Side Chains at the Surface of a HotDog Domain

The target is an acyl-CoA thioesterase-like N-terminal HotDog domain-containing protein from Pseudomonadota, and the binder is a 92-residue minibinder. The structures and binding effects described here are all computed, and none is a laboratory finding.

Target sequence: MNTTSLALFIEQSPYALNYGTEILSAEEYVECVTQWREIFTGNPLLRAWHGGIVSGVLELTGTLAAIRAANNQNCGLISINTSYLRPTSGDKAMFSRANIVRSGKQIQTINAVAWQNSLEEPTAIASLTFVNAR
Starting binder sequence: SEKQMEQMIVAAANIRHDADQKGNKELAKQLAELMKARKNKKKFKKLLKEVIKEASKDPSMALEAEVLKGMLKVLENGDFESFKAAVAKLDQ

The starting design is the first incumbent, meaning the best design so far. What happens when it takes E6I and R16K, both on helix 1? Predicted affinity is far lower, so the start stays the incumbent. In the start, binder R16 forms a salt bridge with target E22 and lies against Q35. K16 keeps the positive charge but holds no steady contact in a changed pose, while I6 trades a light touch on S118 and L119 for one on L24. The lost contacts at E22 and Q35 probably matter, though the two substitutions are not separated.

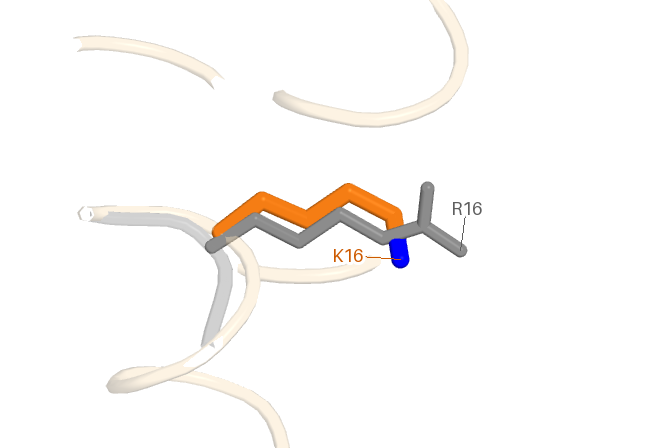
R16K in the binder, with the old side chain gray and the new one orange; no target residue, which would be blue, is close enough to be drawn. Here and below, any dashes link polar atoms that lie close in one sampled model; the discussion ignores those that don't recur across predictions.

How does the same incumbent respond to four substitutions along helix 1: E6V, I9M, N14T and R16F? The predicted effect is strongly negative, and the incumbent stands. I9 had rested on target F95, N14 had lightly touched K92 and A93, and R16 had paired with E22. The variant has no reliable predicted placement, so its new contacts cannot be read. One likely problem is that F16 has no charge to offer E22.

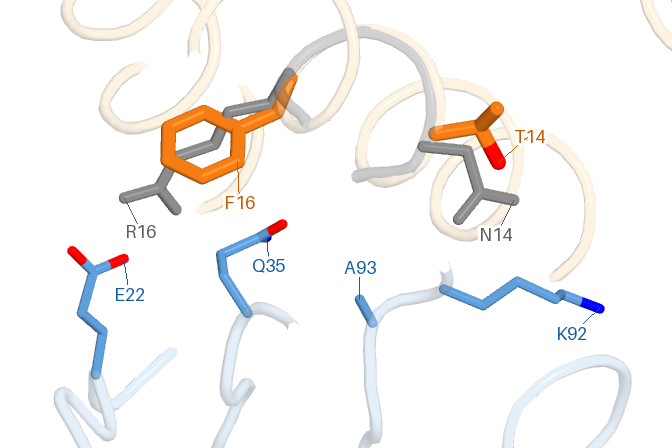
R16F and N14T, laid onto the earlier design's pose, near target E22, Q35, K92 and A93.

What if R16G removes a whole side chain on helix 1 while R38K makes a milder swap in the loop after helix 2? The pair is predicted to be harmful, and the incumbent is kept. G16 loses the contacts with target E22 and Q35. K38 keeps the salt bridge to E31 but sits near the like-charged R97. Binder K36 picks up E22, yet H17 no longer rests on D91. The missing arginine side chain may outweigh the gains.

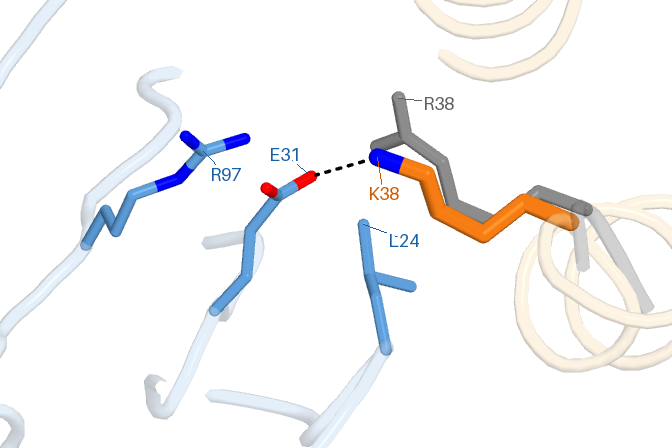
R38K beside target L24, E31 and R97.

Would E6R, I9L, V10M and N14G, again all on helix 1, rank above or below the incumbent? Far below, so nothing is carried forward. I9 and V10 had both packed against target F95, and E6 had brushed S118 and L119. No dependable pose emerges for the variant. E6R also reverses a charge close to the target's E120, but the contacts do not show which substitution does the damage.

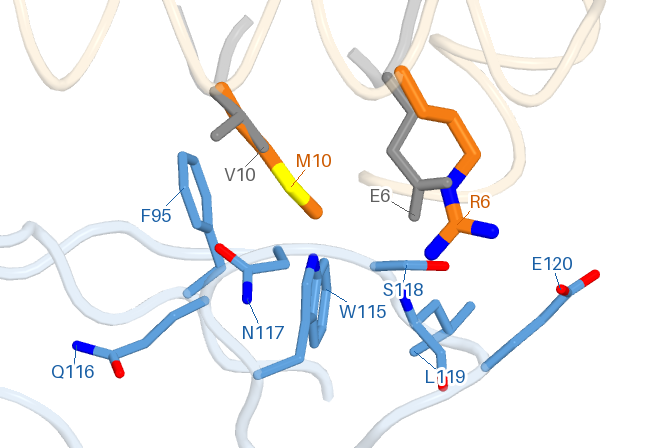
V10M and E6R, laid onto the earlier design's pose, near target F95, W115, Q116, N117, S118, L119 and E120.

Suppose both arginines lose their charge, through R16L on helix 1 and R38Q in the loop. Which way does the prediction move? Sharply down, and the incumbent remains. L16 still covers target Q35 but cannot pair with E22, while Q38 replaces a salt bridge to E31 with a hydrogen bond. Giving up positive charge opposite two acids is a plausible cause.

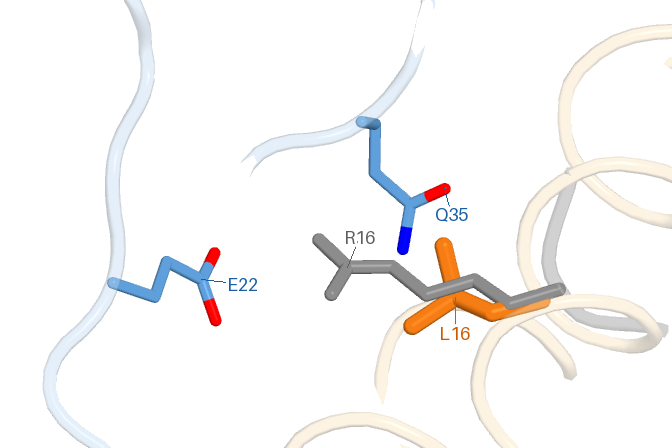
R16L beside target E22 and Q35.

What do larger nonpolar side chains do on helix 1, with E6L, V10W and H17I joined by the loop substitution R38Q? This set is predicted to be very harmful, and the incumbent holds its place. V10 had packed on target F95, H17 on W36 and D91, and R38 had paired with E31. The variant's pose is not trustworthy, so the old contacts cannot be assumed to persist. Tryptophan is much bulkier than valine and may not fit, but four changes are mixed here.

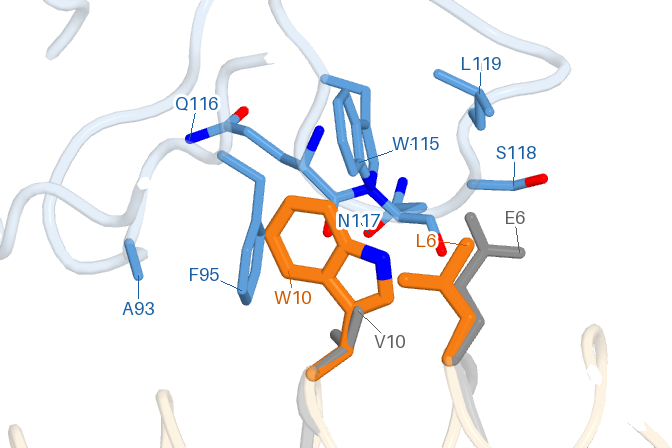
V10W and E6L, laid onto the earlier design's pose, near target A93, F95, W115, Q116, N117, S118 and L119.

Does the incumbent gain or lose from K3E near the start of helix 1, paired with R16A further along it? It loses heavily in predicted affinity and is left unchanged. K3 had formed a salt bridge with target E120; E3 has no steady contact, as expected when acid faces acid. A16 only grazes Q35. New contacts appear elsewhere, including K36 with E22 and N14 with the backbone of A93, but they do not rescue the ranking.

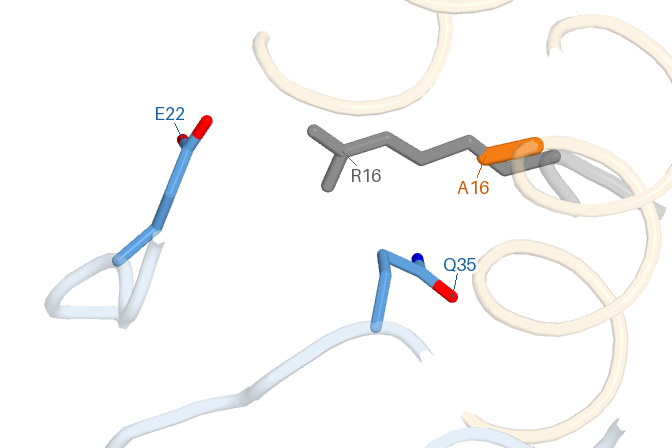
R16A beside target E22 and Q35.

What follows from K3H and R16H on helix 1, M35G on helix 2 and K39E in the loop? A far lower rank follows, and the incumbent stays. M35 had packed on target L24 and V33, and K39 on S25. The pose is now unreliable. Glycine has no side chain with which to cover L24 and V33, which may contribute, though any of the four could be responsible.

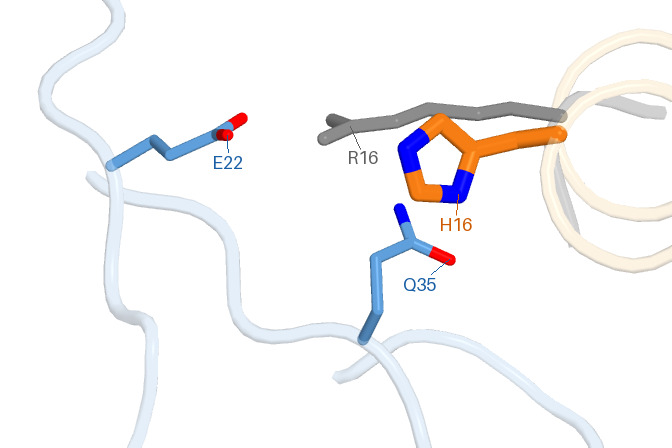
R16H, laid onto the earlier design's pose, near target E22 and Q35.

Now H17V on helix 1 is combined with N40D in the loop. Better or worse? The pair is predicted to be helpful, and it becomes the new incumbent. V17 still lies over target W36 and D91 and now reaches A93 as well. N14 packs on K92 and bonds to the backbone of A93, while R16 adds a hydrogen bond to Q35. Residue 40 has no steady contact before or after. Valine's compact, nonpolar side chain probably suits W36 and A93.

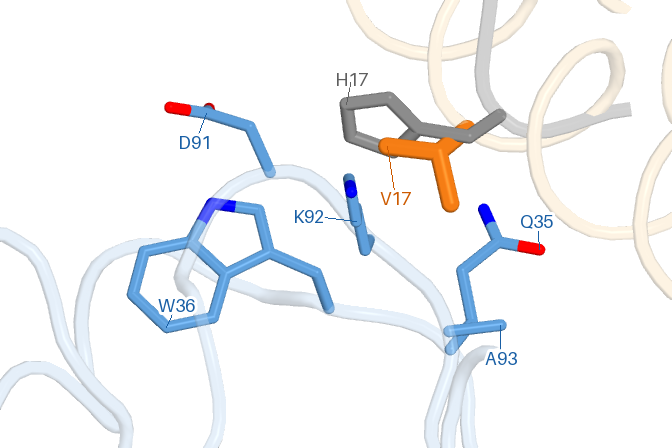
H17V beside target Q35, W36, D91, K92 and A93.

Starting from that design, what do A13G and D20Q on helix 1, A32I on helix 2 and R38K in the loop do together? Predicted affinity is higher again, and all four are carried forward. G13 loosens its hold on target F95, but Q20 settles on Q35, I32 covers part of E22, and M35 now packs on L24, V33 and F95. K38 keeps its salt bridge to E31 while losing contacts with L24 and S25. R16 gives up its salt bridge to E22. The fuller nonpolar contact around M35 may explain the gain, but no single substitution earns the credit.

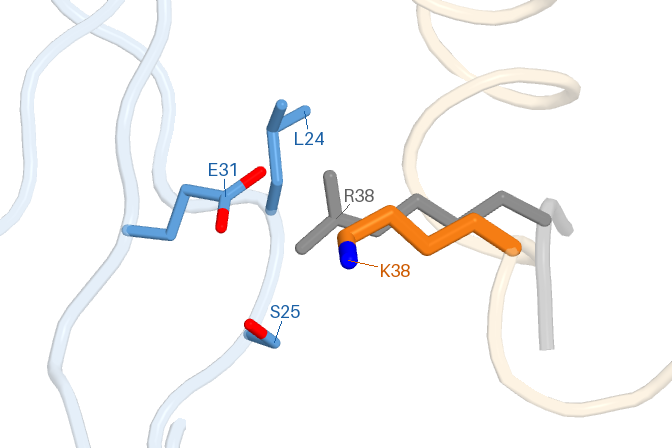
R38K beside target L24, S25 and E31.

Next come I9T and Q20P, both on helix 1. Where does the variant rank? Far below the incumbent, which is retained. T9 still touches target F95, but P20 leaves Q35, and the salt bridge from K3 to E120 and the hydrogen bond from Q21 to D91 both vanish. Proline tends to disrupt helices, so P20 is a reasonable suspect.

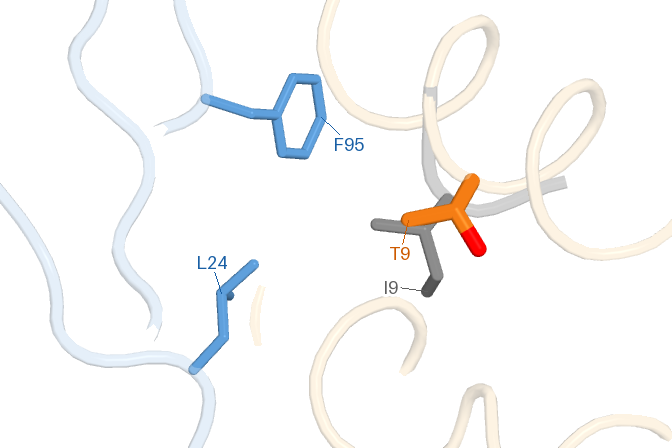
I9T beside target L24 and F95.

And if I9L, N14D and Q20D on helix 1 are joined by K39Y in the loop? The predicted effect is strongly negative, with no change of incumbent. L9 only grazes target F95, D14 loses its bond to the backbone of A93, and D20 lets go of Q35. Y39 rests on S25 and E27 but gives up the salt bridge to E27. M35 also loses L24 and V33. This broad loss of contact fits the drop, without singling out a cause.

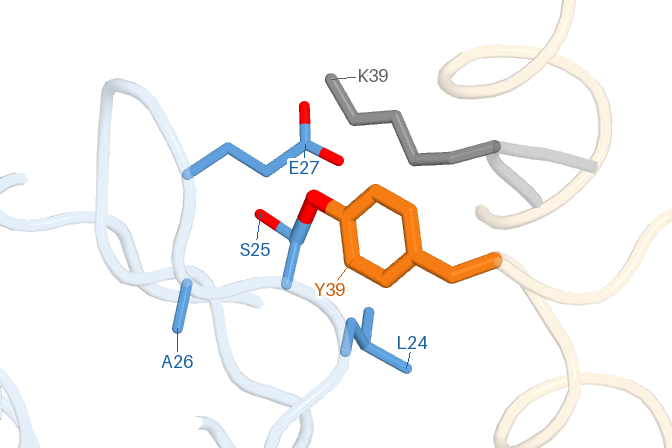
K39Y beside target L24, S25, A26 and E27.

What does a charged side chain do in place of V10, when V10K is paired with Q20I? The pair is predicted to be far worse than the incumbent, which stays. K10 leaves target F95 for N117, and M35 loses L24, V33 and F95. I20 still packs on Q35. Lysine's charge is probably a poor replacement for valine beside an aromatic ring.

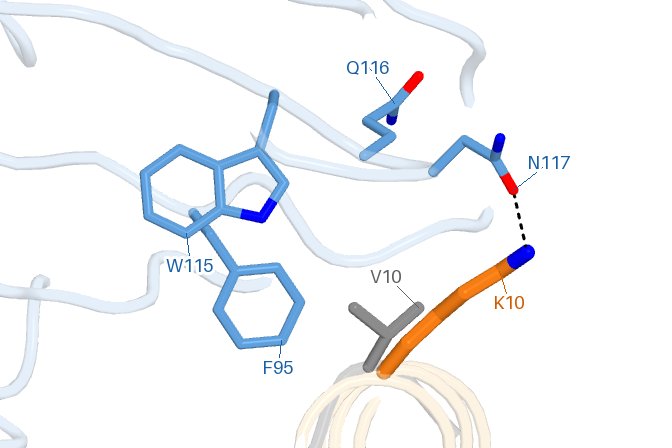
V10K beside target F95, W115, Q116 and N117.

How much do two gentler swaps matter, Q20N on helix 1 and I32V on helix 2? Hardly at all: they are predicted to be neutral, and the incumbent is kept. N20 stays on target Q35 and adds a hydrogen bond, while V32 still covers E22. K36 shifts its packing from E22 to L24. Both new side chains resemble the old ones in character, which probably explains the level result.

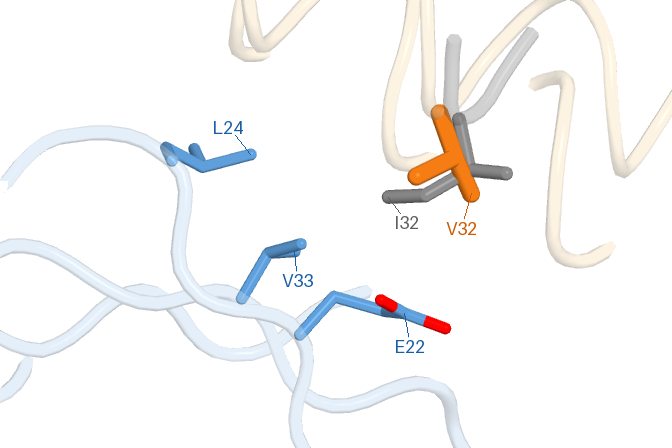
I32V beside target E22, L24 and V33.

What if aromatic bulk arrives on helix 2 through I32F and M35F, alongside Q20H and K39Q? The variant ranks far lower, and the incumbent stands. M35 had packed on target L24, V33 and F95, and K39 had paired with E27. The predicted pose is too uncertain to show what replaces them. Q39 carries no charge for E27, and the phenylalanines may crowd the site, but the contacts cannot decide between these.

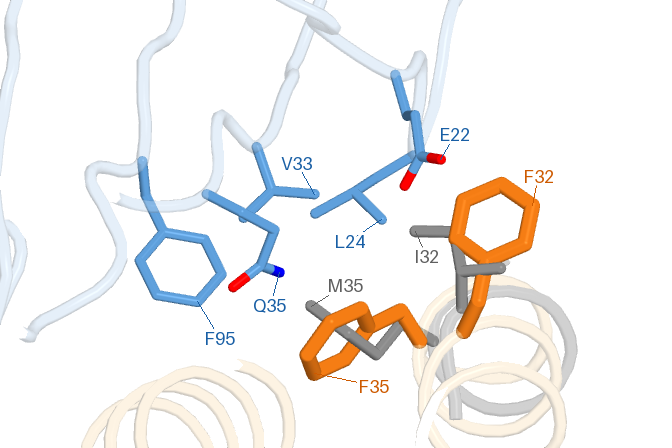
M35F and I32F beside target E22, L24, V33, Q35 and F95.

Is the incumbent improved by E6Q on helix 1 with M35K on helix 2? No, predicted affinity falls steeply, and neither substitution is kept. E6 had bonded to the backbone of target L119, and M35 had covered L24, V33 and F95. No confident placement survives. Setting a charged lysine among those nonpolar residues is the likelier fault.

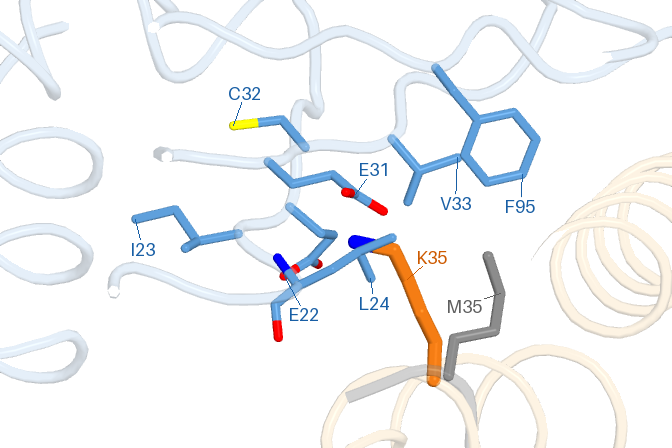
M35K, laid onto the earlier design's pose, near target E22, I23, L24, E31, C32, V33 and F95.

Finally, how do two tyrosines on helix 1, G13Y and R16Y, compare with the incumbent? They are predicted to be very harmful, so the incumbent remains. G13 had made only light contact with target A93 and F95, while R16 had packed on Q35 and bonded to it. The new pose is unreliable. Tyrosine is far larger than glycine, so crowding at position 13 is a fair guess.

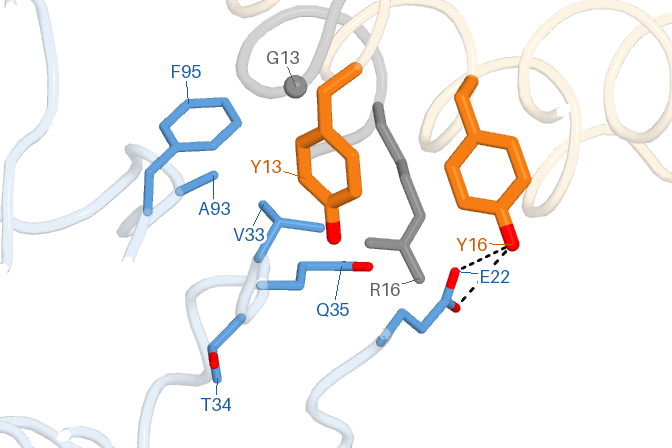
G13Y and R16Y beside target E22, V33, T34, Q35, A93 and F95.

The best design overall is therefore the one carrying H17V, N40D, A13G, D20Q, A32I and R38K. It ranks far above the start in predicted affinity.

Final binder sequence: SEKQMEQMIVAAGNIRVDAQQKGNKELAKQLIELMKAKKDKKKFKKLLKEVIKEASKDPSMALEAEVLKGMLKVLENGDFESFKAAVAKLDQ

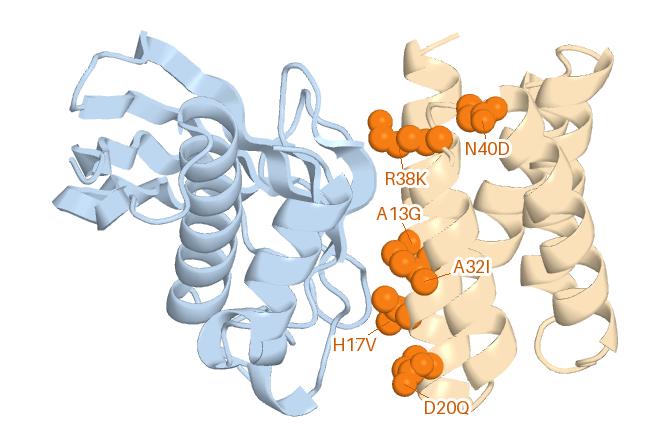
The whole final complex, with the target pale blue, the binder pale orange, and the side chains that differ from the start as orange spheres.

What does this target want from a binder? Every round mixed substitutions, so these are leanings in the predictions, not isolated effects. They favor a nonpolar patch: I9 and V10 on target F95, and M35 across L24, V33 and F95. Replacements at all three sit only in losing sets, including close relatives such as I9L. V17 suits W36, D91 and A93.

Around that patch, the predictions favor positive charge facing acids: K3 toward E120, K36 toward E22, K38 toward E31 and K39 toward E27. R16 is best kept, since all seven of its replacements fall in losing sets, even though its bond to Q35 outlasts its salt bridge to E22. E6 and N14 also look worth keeping for their bonds to the backbones of L119 and A93. Position 20 accepts glutamine or asparagine, and position 32 isoleucine or valine.

The predictions advise against acids at positions 3 and 39, charge at 10 or 35, proline at 20, and large aromatics at 10, 13, 32 or 35.